The target is a PPPDE domain-containing protein from Orbiliaceae: MTSSISLIIYNGGLFKDHWSLFIPTIGEDIGYRLHATGDLRTGFEFELIERYDLENTNRRHTKQFLSEITDVDRVIQVARQTPTPGPSLRSTSYDGPKVRLYQQRNCQDWVIDVLEALESEELVQAGTRSQVKTQS

The starting antibody Fv, with heavy (HC) and light (LC) chains each numbered sequentially: VH: QVQLVQSGAEVKKPGASVKVSCKASGYTSADNSVNWMRQAPGQGLEWMGWINSDEGKTKYADKFQGRVTFTLDTSISTAYMELSRLRSDDTAVYYCARPGGIIIWLGYWGQGTLVTVSS VL: DVVMTQSPLSLPVTLGQPASISCRSSQSVVNNLGFNTLHWYLQKPGQSPQLLIYKASDRFSGVPDRFSGSGSGTDFTLKISRVEAEDVGVYYCMQRNKIPDTFGQGTKLEIK

Backbone model:
Amino acid sequence: MTSSISLIIYNGGLFKDHWSLFIPTIGEDIGYRLHATGDLRTGFEFELIERYDLENTNRRHTKQFLSEITDVDRVIQVARQTPTPGPSLRSTSYDGPKVRLYQQRNCQDWVIDVLEALESEELVQAGTRSQVKTQS
Amino acid sequence: QVQLVQSGAEVKKPGASVKVSCKASGYTSADNSVNWMRQAPGQGLEWMGWINSDEGKTKYADKFQGRVTFTLDTSISTAYMELSRLRSDDTAVYYCARPGGIIIWLGYWGQGTLVTVSS
Amino acid sequence: DVVMTQSPLSLPVTLGQPASISCRSSQSVVNNLGFNTLHWYLQKPGQSPQLLIYKASDRFSGVPDRFSGSGSGTDFTLKISRVEAEDVGVYYCMQRNKIPDTFGQGTKLEIK
């Protein structure tokens, strides 16, 4: 019954950190990883990784508990339905408005959007969204 | 609306290799985990392992470790299973399968690929 | 490895009569989410396996309500309230709580 969702933060060095959401399924270290994968040039897509192993990665990361959850099916569905950021770096064929760097959305923004949606459906504890702040 | 279509039947000699393909349609990038099973004639189902898109990570059942390789070509939504040093007891129908919702169950299966190994 | 043991292995049934298939795991299949990661498949003659029941008791989309699953932890049952001709095939239980994923031996249901 006491399932959880956590934020996994991969250190980006001089660039913004990469964020993913994690739901353990086997022990504490293997579970679902949910994130928006891609980059500002190509845009981002939702990806869910089966049996992601936190202990079997060379990347430095931190894990931040966010909330207990009881309806994992709905949590995953909300994440899947949450729009990911599209391309925001210009190409020669792009004729729309220029997107400034501070307006460019990335994987952190997607996580925030997911947490807002989860909180609005009471799928996570109230105040969960406010535990995290994107990097400026 | 997800459909998994596997490559056609193969006949191989002992010692050879086989590569089975599994192409997904009605599907984009979201659930790129693919599981492989096999079923020898008149026998039950046996899990062989899985592959996902996280750094090309694979997990192979111990029985197949060292003889099987899973790969993905996400540009054409296709997974591959290659089994080497074939033996007569590798004669089986090979299935790919993908999750249907939450990853804990495999809801979508390919039609199967018969691989016959005979001397 | 988690050993999945089905009984019976052969199940002749008269049309319209109930059928019951047992599956026992050597270890608990309850995962961190509190799910019984025990799933039931039917393989009809000449077809690939199709999912019937997931999480021990939840019917997959399109599966008739004459199929039901029950059990928890290590002991599970699939029931068919009234067997129909289309139910012929081999039934498998499967766990995905521990790696490697494992199947029961199968139960062949036949109309006698």

All structures and outcomes here are computed predictions, not laboratory measurements.

The first mutant changes HC alanine 30 to phenylalanine and HC isoleucine 102 to histidine, and predicted affinity is about the same. HC Phe30 lies against target Leu48 and Arg80 but loses alanine's backbone hydrogen bond with Leu48. HC His102 only grazes target Ile76, where isoleucine packs. The starting design remains the incumbent.

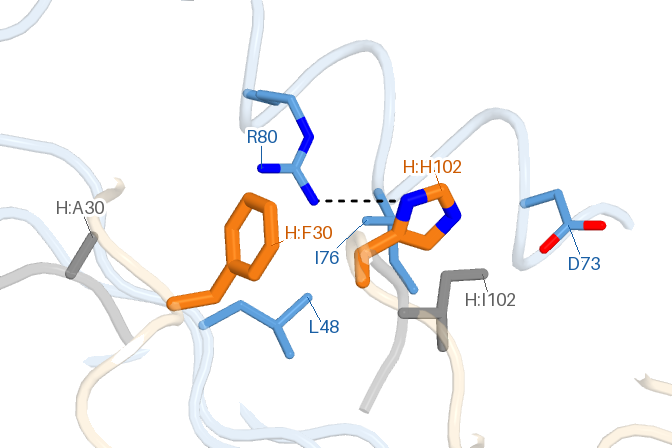
HC alanine 30 to phenylalanine and isoleucine 102 to histidine, with old side chains gray, new ones orange, and target Leu48, Ile76 and Arg80 blue. Here and below, any dashes link polar atoms that lie close in one sampled model; some don't hold up in repeat predictions, and the text doesn't count them.

With HC isoleucine 102 to leucine and HC tryptophan 105 to proline, predicted affinity is far higher, and this mutant becomes the incumbent. HC Leu102 trades target Ile76 for Phe46, Leu48 and Arg80, suggesting that its different branching suits this largely hydrophobic patch. Neither residue at HC 105 keeps steady contact, but proline may stiffen the loop, so the credit cannot be divided.

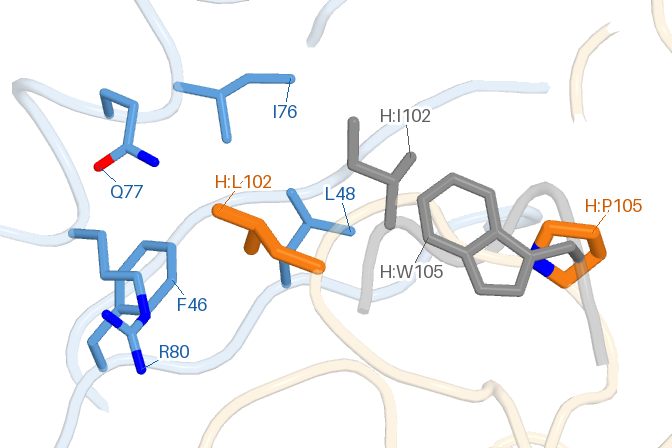
HC isoleucine 102 to leucine and tryptophan 105 to proline, with target Phe46, Leu48, Ile76 and Arg80.

Changing HC isoleucine 103 to leucine and LC aspartate 101 to isoleucine leaves the mutant far behind in the prediction. In the incumbent, HC Ile103 nestles among target Tyr32, Leu48 and Ile76, while LC Asp101 forms a salt bridge with target Arg51. Losing that charge is a plausible cause, but the mutant cannot be placed reliably on the target.

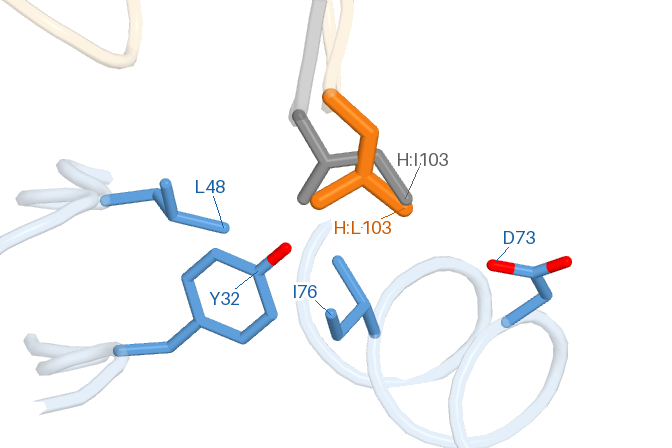
HC isoleucine 103 to leucine, with target Tyr32, Leu48 and Ile76.

HC aspartate 31 to lysine with LC asparagine 32 to isoleucine leaves predicted affinity essentially unchanged. Lysine removes a negative charge near target Glu50 but forfeits a hydrogen bond to its backbone, effects that may cancel. LC Ile32 keeps the backbone pairing with target Thr25, which needs no polar side chain.

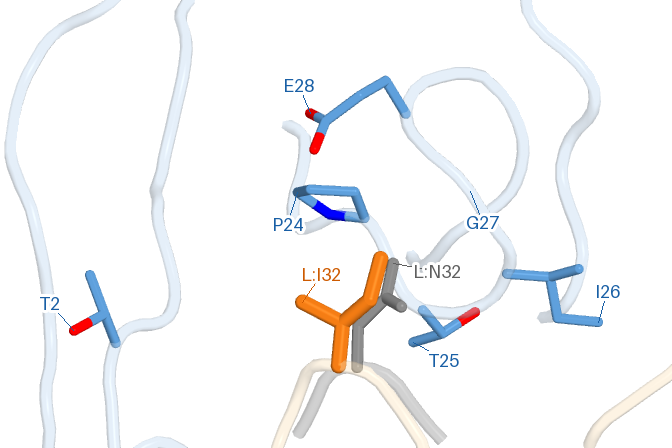
LC asparagine 32 to isoleucine, beside target Pro24 through Gly27.

Predicted affinity is much lower after HC tyrosine 27 to histidine and HC glutamate 55 to asparagine. HC Glu55 forms a salt bridge with target Arg59, whereas the shorter, neutral asparagine merely brushes target Tyr52. That loss is the visible explanation, although HC 27, without lasting target contact in either form, could matter through loop shape.

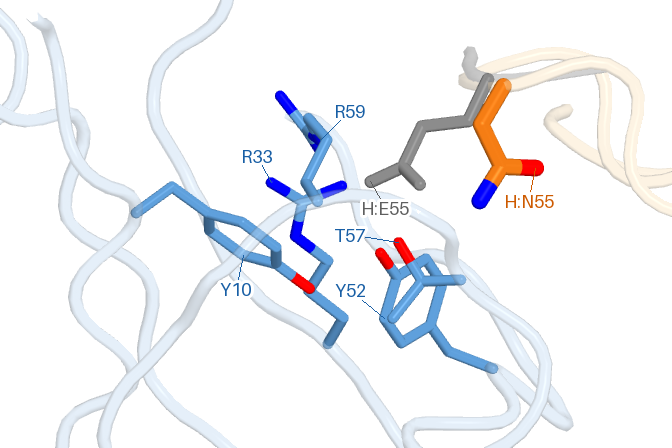
HC glutamate 55 to asparagine, with target Arg33, Tyr52 and Arg59.

A mutant carrying HC aspartate 31 to leucine and HC asparagine 52 to phenylalanine comes out behind in the prediction. HC Leu31 gives up aspartate's hold on target Leu48 and the Glu50 backbone. HC Phe52 keeps target Ile49 and reaches Arg51, but HC Thr58 loses its backbone hydrogen bond to target Asn56. The added packing apparently fails to repay these losses.

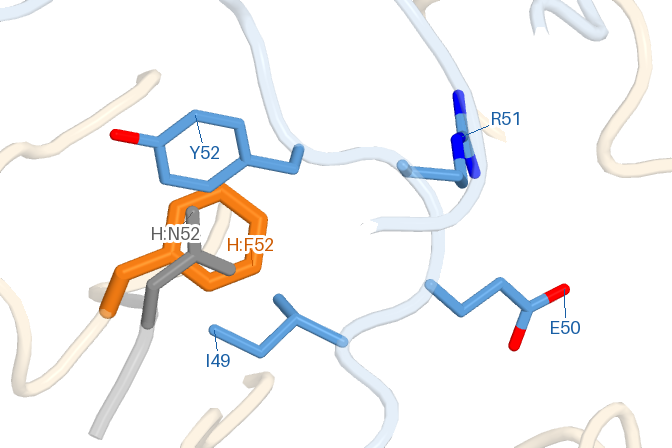
HC asparagine 52 to phenylalanine, near target Ile49 and Arg51.

HC lysine 57 to glutamine with HC isoleucine 103 to tyrosine roughly ties the incumbent in the prediction. HC Gln57 adds a hydrogen bond to the backbone of target Asp53, and HC Tyr103 makes one to target Asp73. However, tyrosine abandons target Leu48 and Ile76, and HC Leu102 leaves target Leu48 and Arg80. Polar gains may simply offset lost packing.

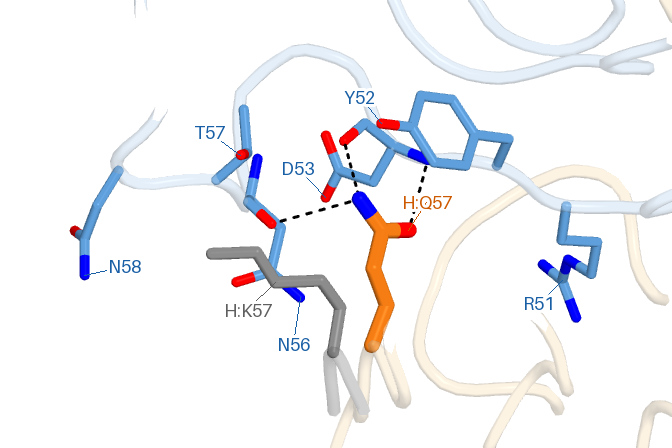
HC lysine 57 to glutamine, with target Tyr52, Asp53 and Asn56.

Pairing HC alanine 30 to aspartate with HC lysine 57 to alanine gives higher predicted affinity, and both mutations carry forward. Where the incumbent's alanine makes only glancing contact, HC Asp30 rests on target Phe46, pairs backbones with Leu48 and forms a salt bridge with Arg80. HC Ala57 sheds most of lysine's contacts, so aspartate seems the likelier contributor, though it is not tested alone.

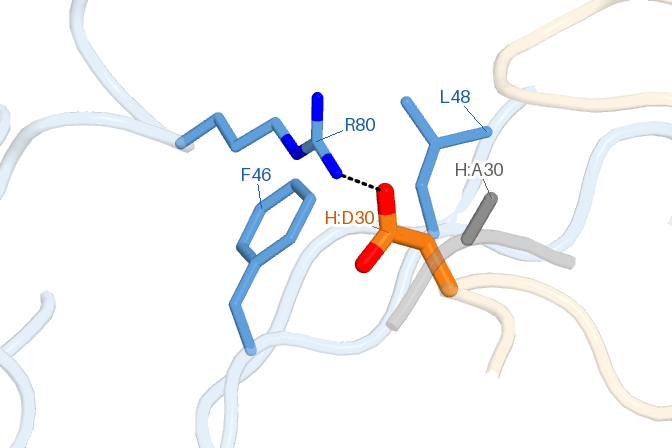
HC alanine 30 to aspartate, with target Phe46, Leu48 and Arg80.

Predicted affinity hardly moves with HC aspartate 31 to serine and HC asparagine 32 to serine. HC Ser31 loses packing against target Leu48 and Ile49, while HC Ser32 settles against target Glu47. Again, removing aspartate sacrifices a hydrogen bond to target Glu50 but may relieve repulsion from it.

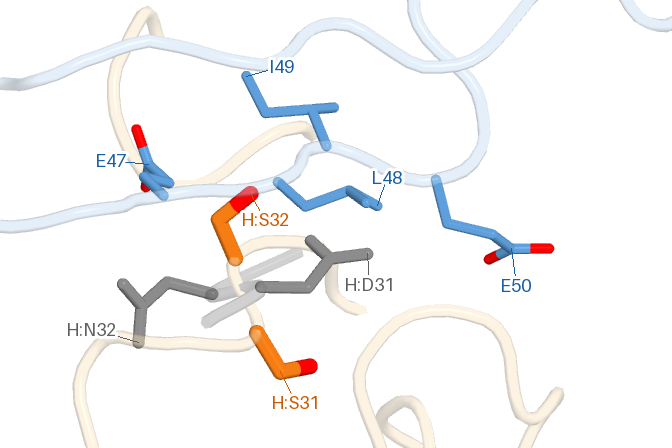
HC aspartate 31 to serine and asparagine 32 to serine, along target Glu47 through Glu50.

HC isoleucine 103 to valine with LC arginine 96 to tyrosine comes out ahead in the prediction and becomes the incumbent. HC Val103 exchanges hydrophobic packing for a backbone hydrogen bond to target Glu50. LC Tyr96 loses arginine's salt bridge with that glutamate but stays against target Arg51, now without a competing positive charge. HC Asn35 also gains a hydrogen bond to target Arg51, and HC Asp31 pairs backbones with target Leu48. Reduced repulsion and better seating are both plausible causes.

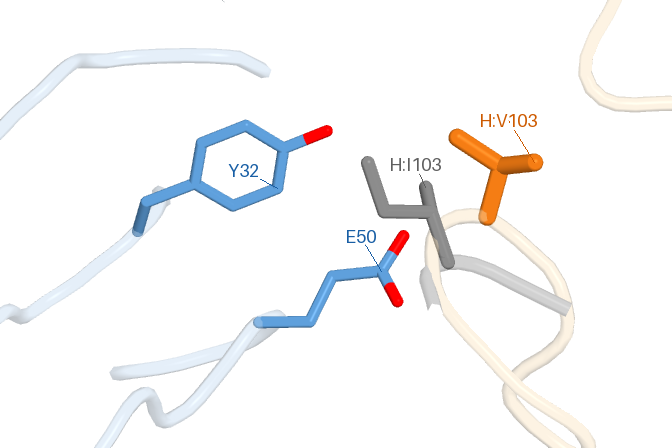
HC isoleucine 103 to valine, with target Tyr32 and Glu50.

For HC serine 33 to tryptophan plus HC leucine 102 to glycine, predicted affinity is far lower. Tryptophan spreads over target Ile49, Glu50 and Arg51, but glycine cannot replace leucine's packing against target Tyr32, Leu48 and Glu50. HC Asp31 also loses its backbone pairing. The emptied patch, the added bulk or both may be responsible.

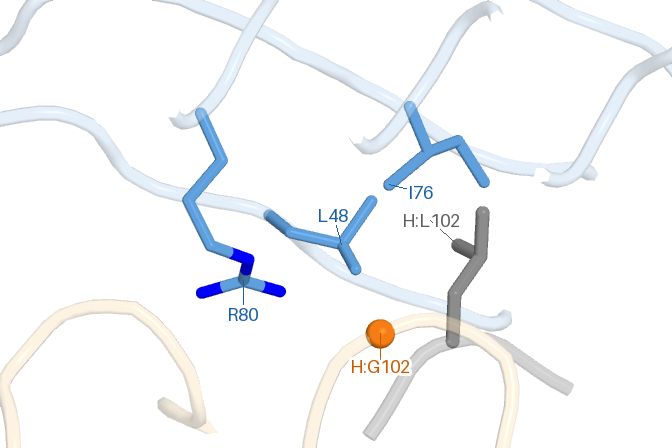
HC leucine 102 to glycine, with target Leu48, Ile76 and Arg80.

The prediction puts LC asparagine 97 to tyrosine with LC aspartate 101 to glutamine far behind the incumbent. Tyrosine gains packing against target Ile26, but neutral glutamine cannot keep the salt bridge with target Arg51. HC Asp30 and Asp31 also loosen their grip on target Leu48, suggesting that the disturbance spreads across the interface.

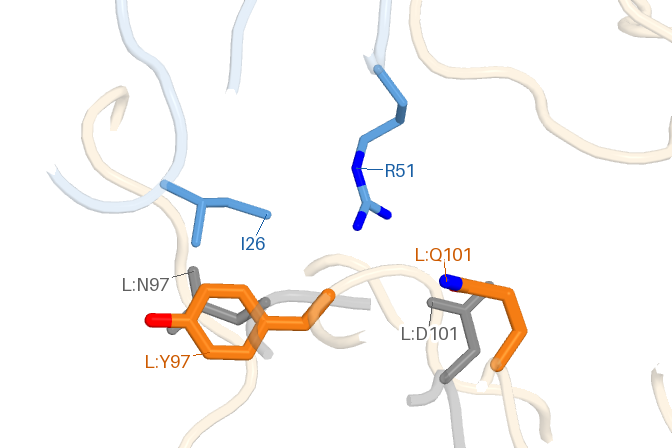
LC asparagine 97 to tyrosine and aspartate 101 to glutamine, with target Ile26 and Arg51.

HC alanine 57 to glutamine with LC isoleucine 99 to leucine lowers predicted affinity. Glutamine adds packing and hydrogen bonds around target Asp53 and Asn56, while LC 99 remains peripheral. HC Leu102 does slip off target Glu50, but the contacts do not clearly explain the result.

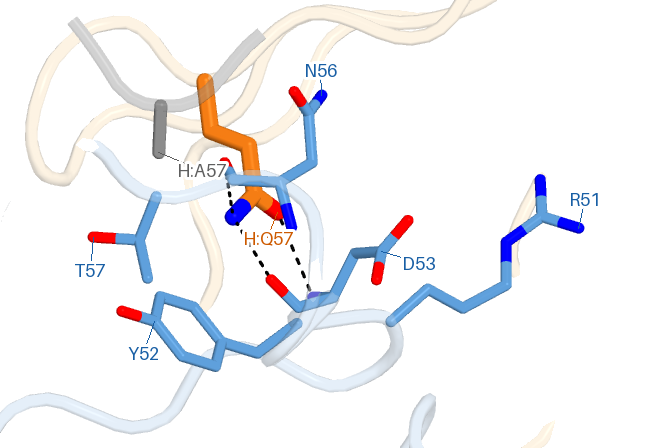
HC alanine 57 to glutamine, near target Tyr52, Asp53 and Asn56.

With HC lysine 59 to phenylalanine and LC aspartate 101 to glutamate, the mutant falls far behind in the prediction. Phenylalanine removes a salt bridge with target Asp53. Glutamate preserves the bridge to target Arg51, yet HC Asn35 loses its hydrogen bond to that arginine, and contacts with target Leu48 diminish. Either the missing charge or the longer acid could be costly.

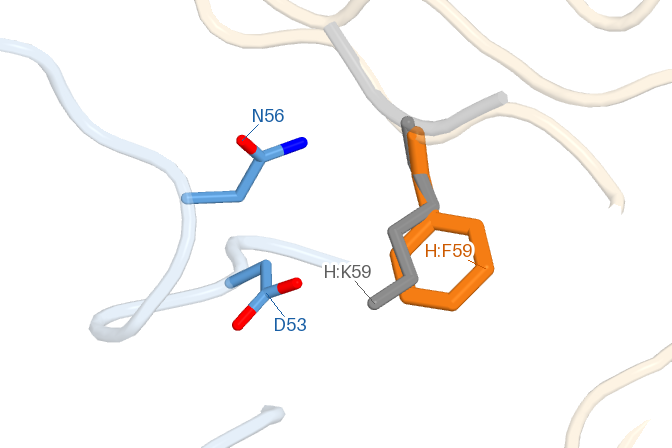
HC lysine 59 to phenylalanine, with target Asp53 and Asn56.

The best design overall carries HC Asp30, Ala57, Leu102, Val103 and Pro105, together with LC Tyr96. Its predicted affinity is far higher than the starting design's, and its interface is modelled with confidence.

Its sequence: VH: QVQLVQSGAEVKKPGASVKVSCKASGYTSDDNSVNWMRQAPGQGLEWMGWINSDEGATKYADKFQGRVTFTLDTSISTAYMELSRLRSDDTAVYYCARPGGLVIPLGYWGQGTLVTVSS VL: DVVMTQSPLSLPVTLGQPASISCRSSQSVVNNLGFNTLHWYLQKPGQSPQLLIYKASDRFSGVPDRFSGSGSGTDFTLKISRVEAEDVGVYYCMQYNKIPDTFGQGTKLEIK

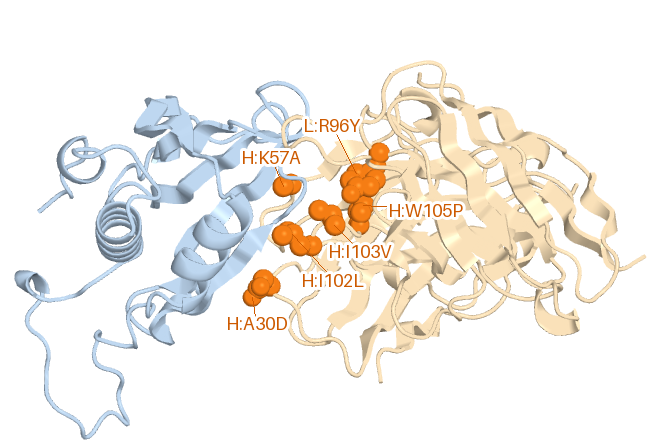
The final complex, with the target pale blue, the binder pale orange and the mutated side chains as orange spheres.

Against this target, the predictions favor complementary charges: LC Asp101 for target Arg51, HC Glu55 for target Arg33 and Arg59, HC Asp30 for target Arg80, and HC Lys59 for target Asp53. They also favor uncharged packing around target Arg51, supplied by HC Trp50, HC Pro105 and LC Tyr96. Aliphatic side chains cover the hydrophobic surface, with HC Leu102 on target Tyr32 and Leu48 and the unvaried LC Leu33 on target Tyr32 and Val72. Backbone pairing holds HC 30 and 31 to target Leu48, and LC 32 to target Thr25.

The predictions disfavor removing the charge at HC 55, HC 59 or LC 101, or combining glycine at HC 102 with bulk at HC 33. Extra contacts from a long side chain at HC 57 bring no evident benefit. Because every mutant changes two residues, each single-position preference remains an inference.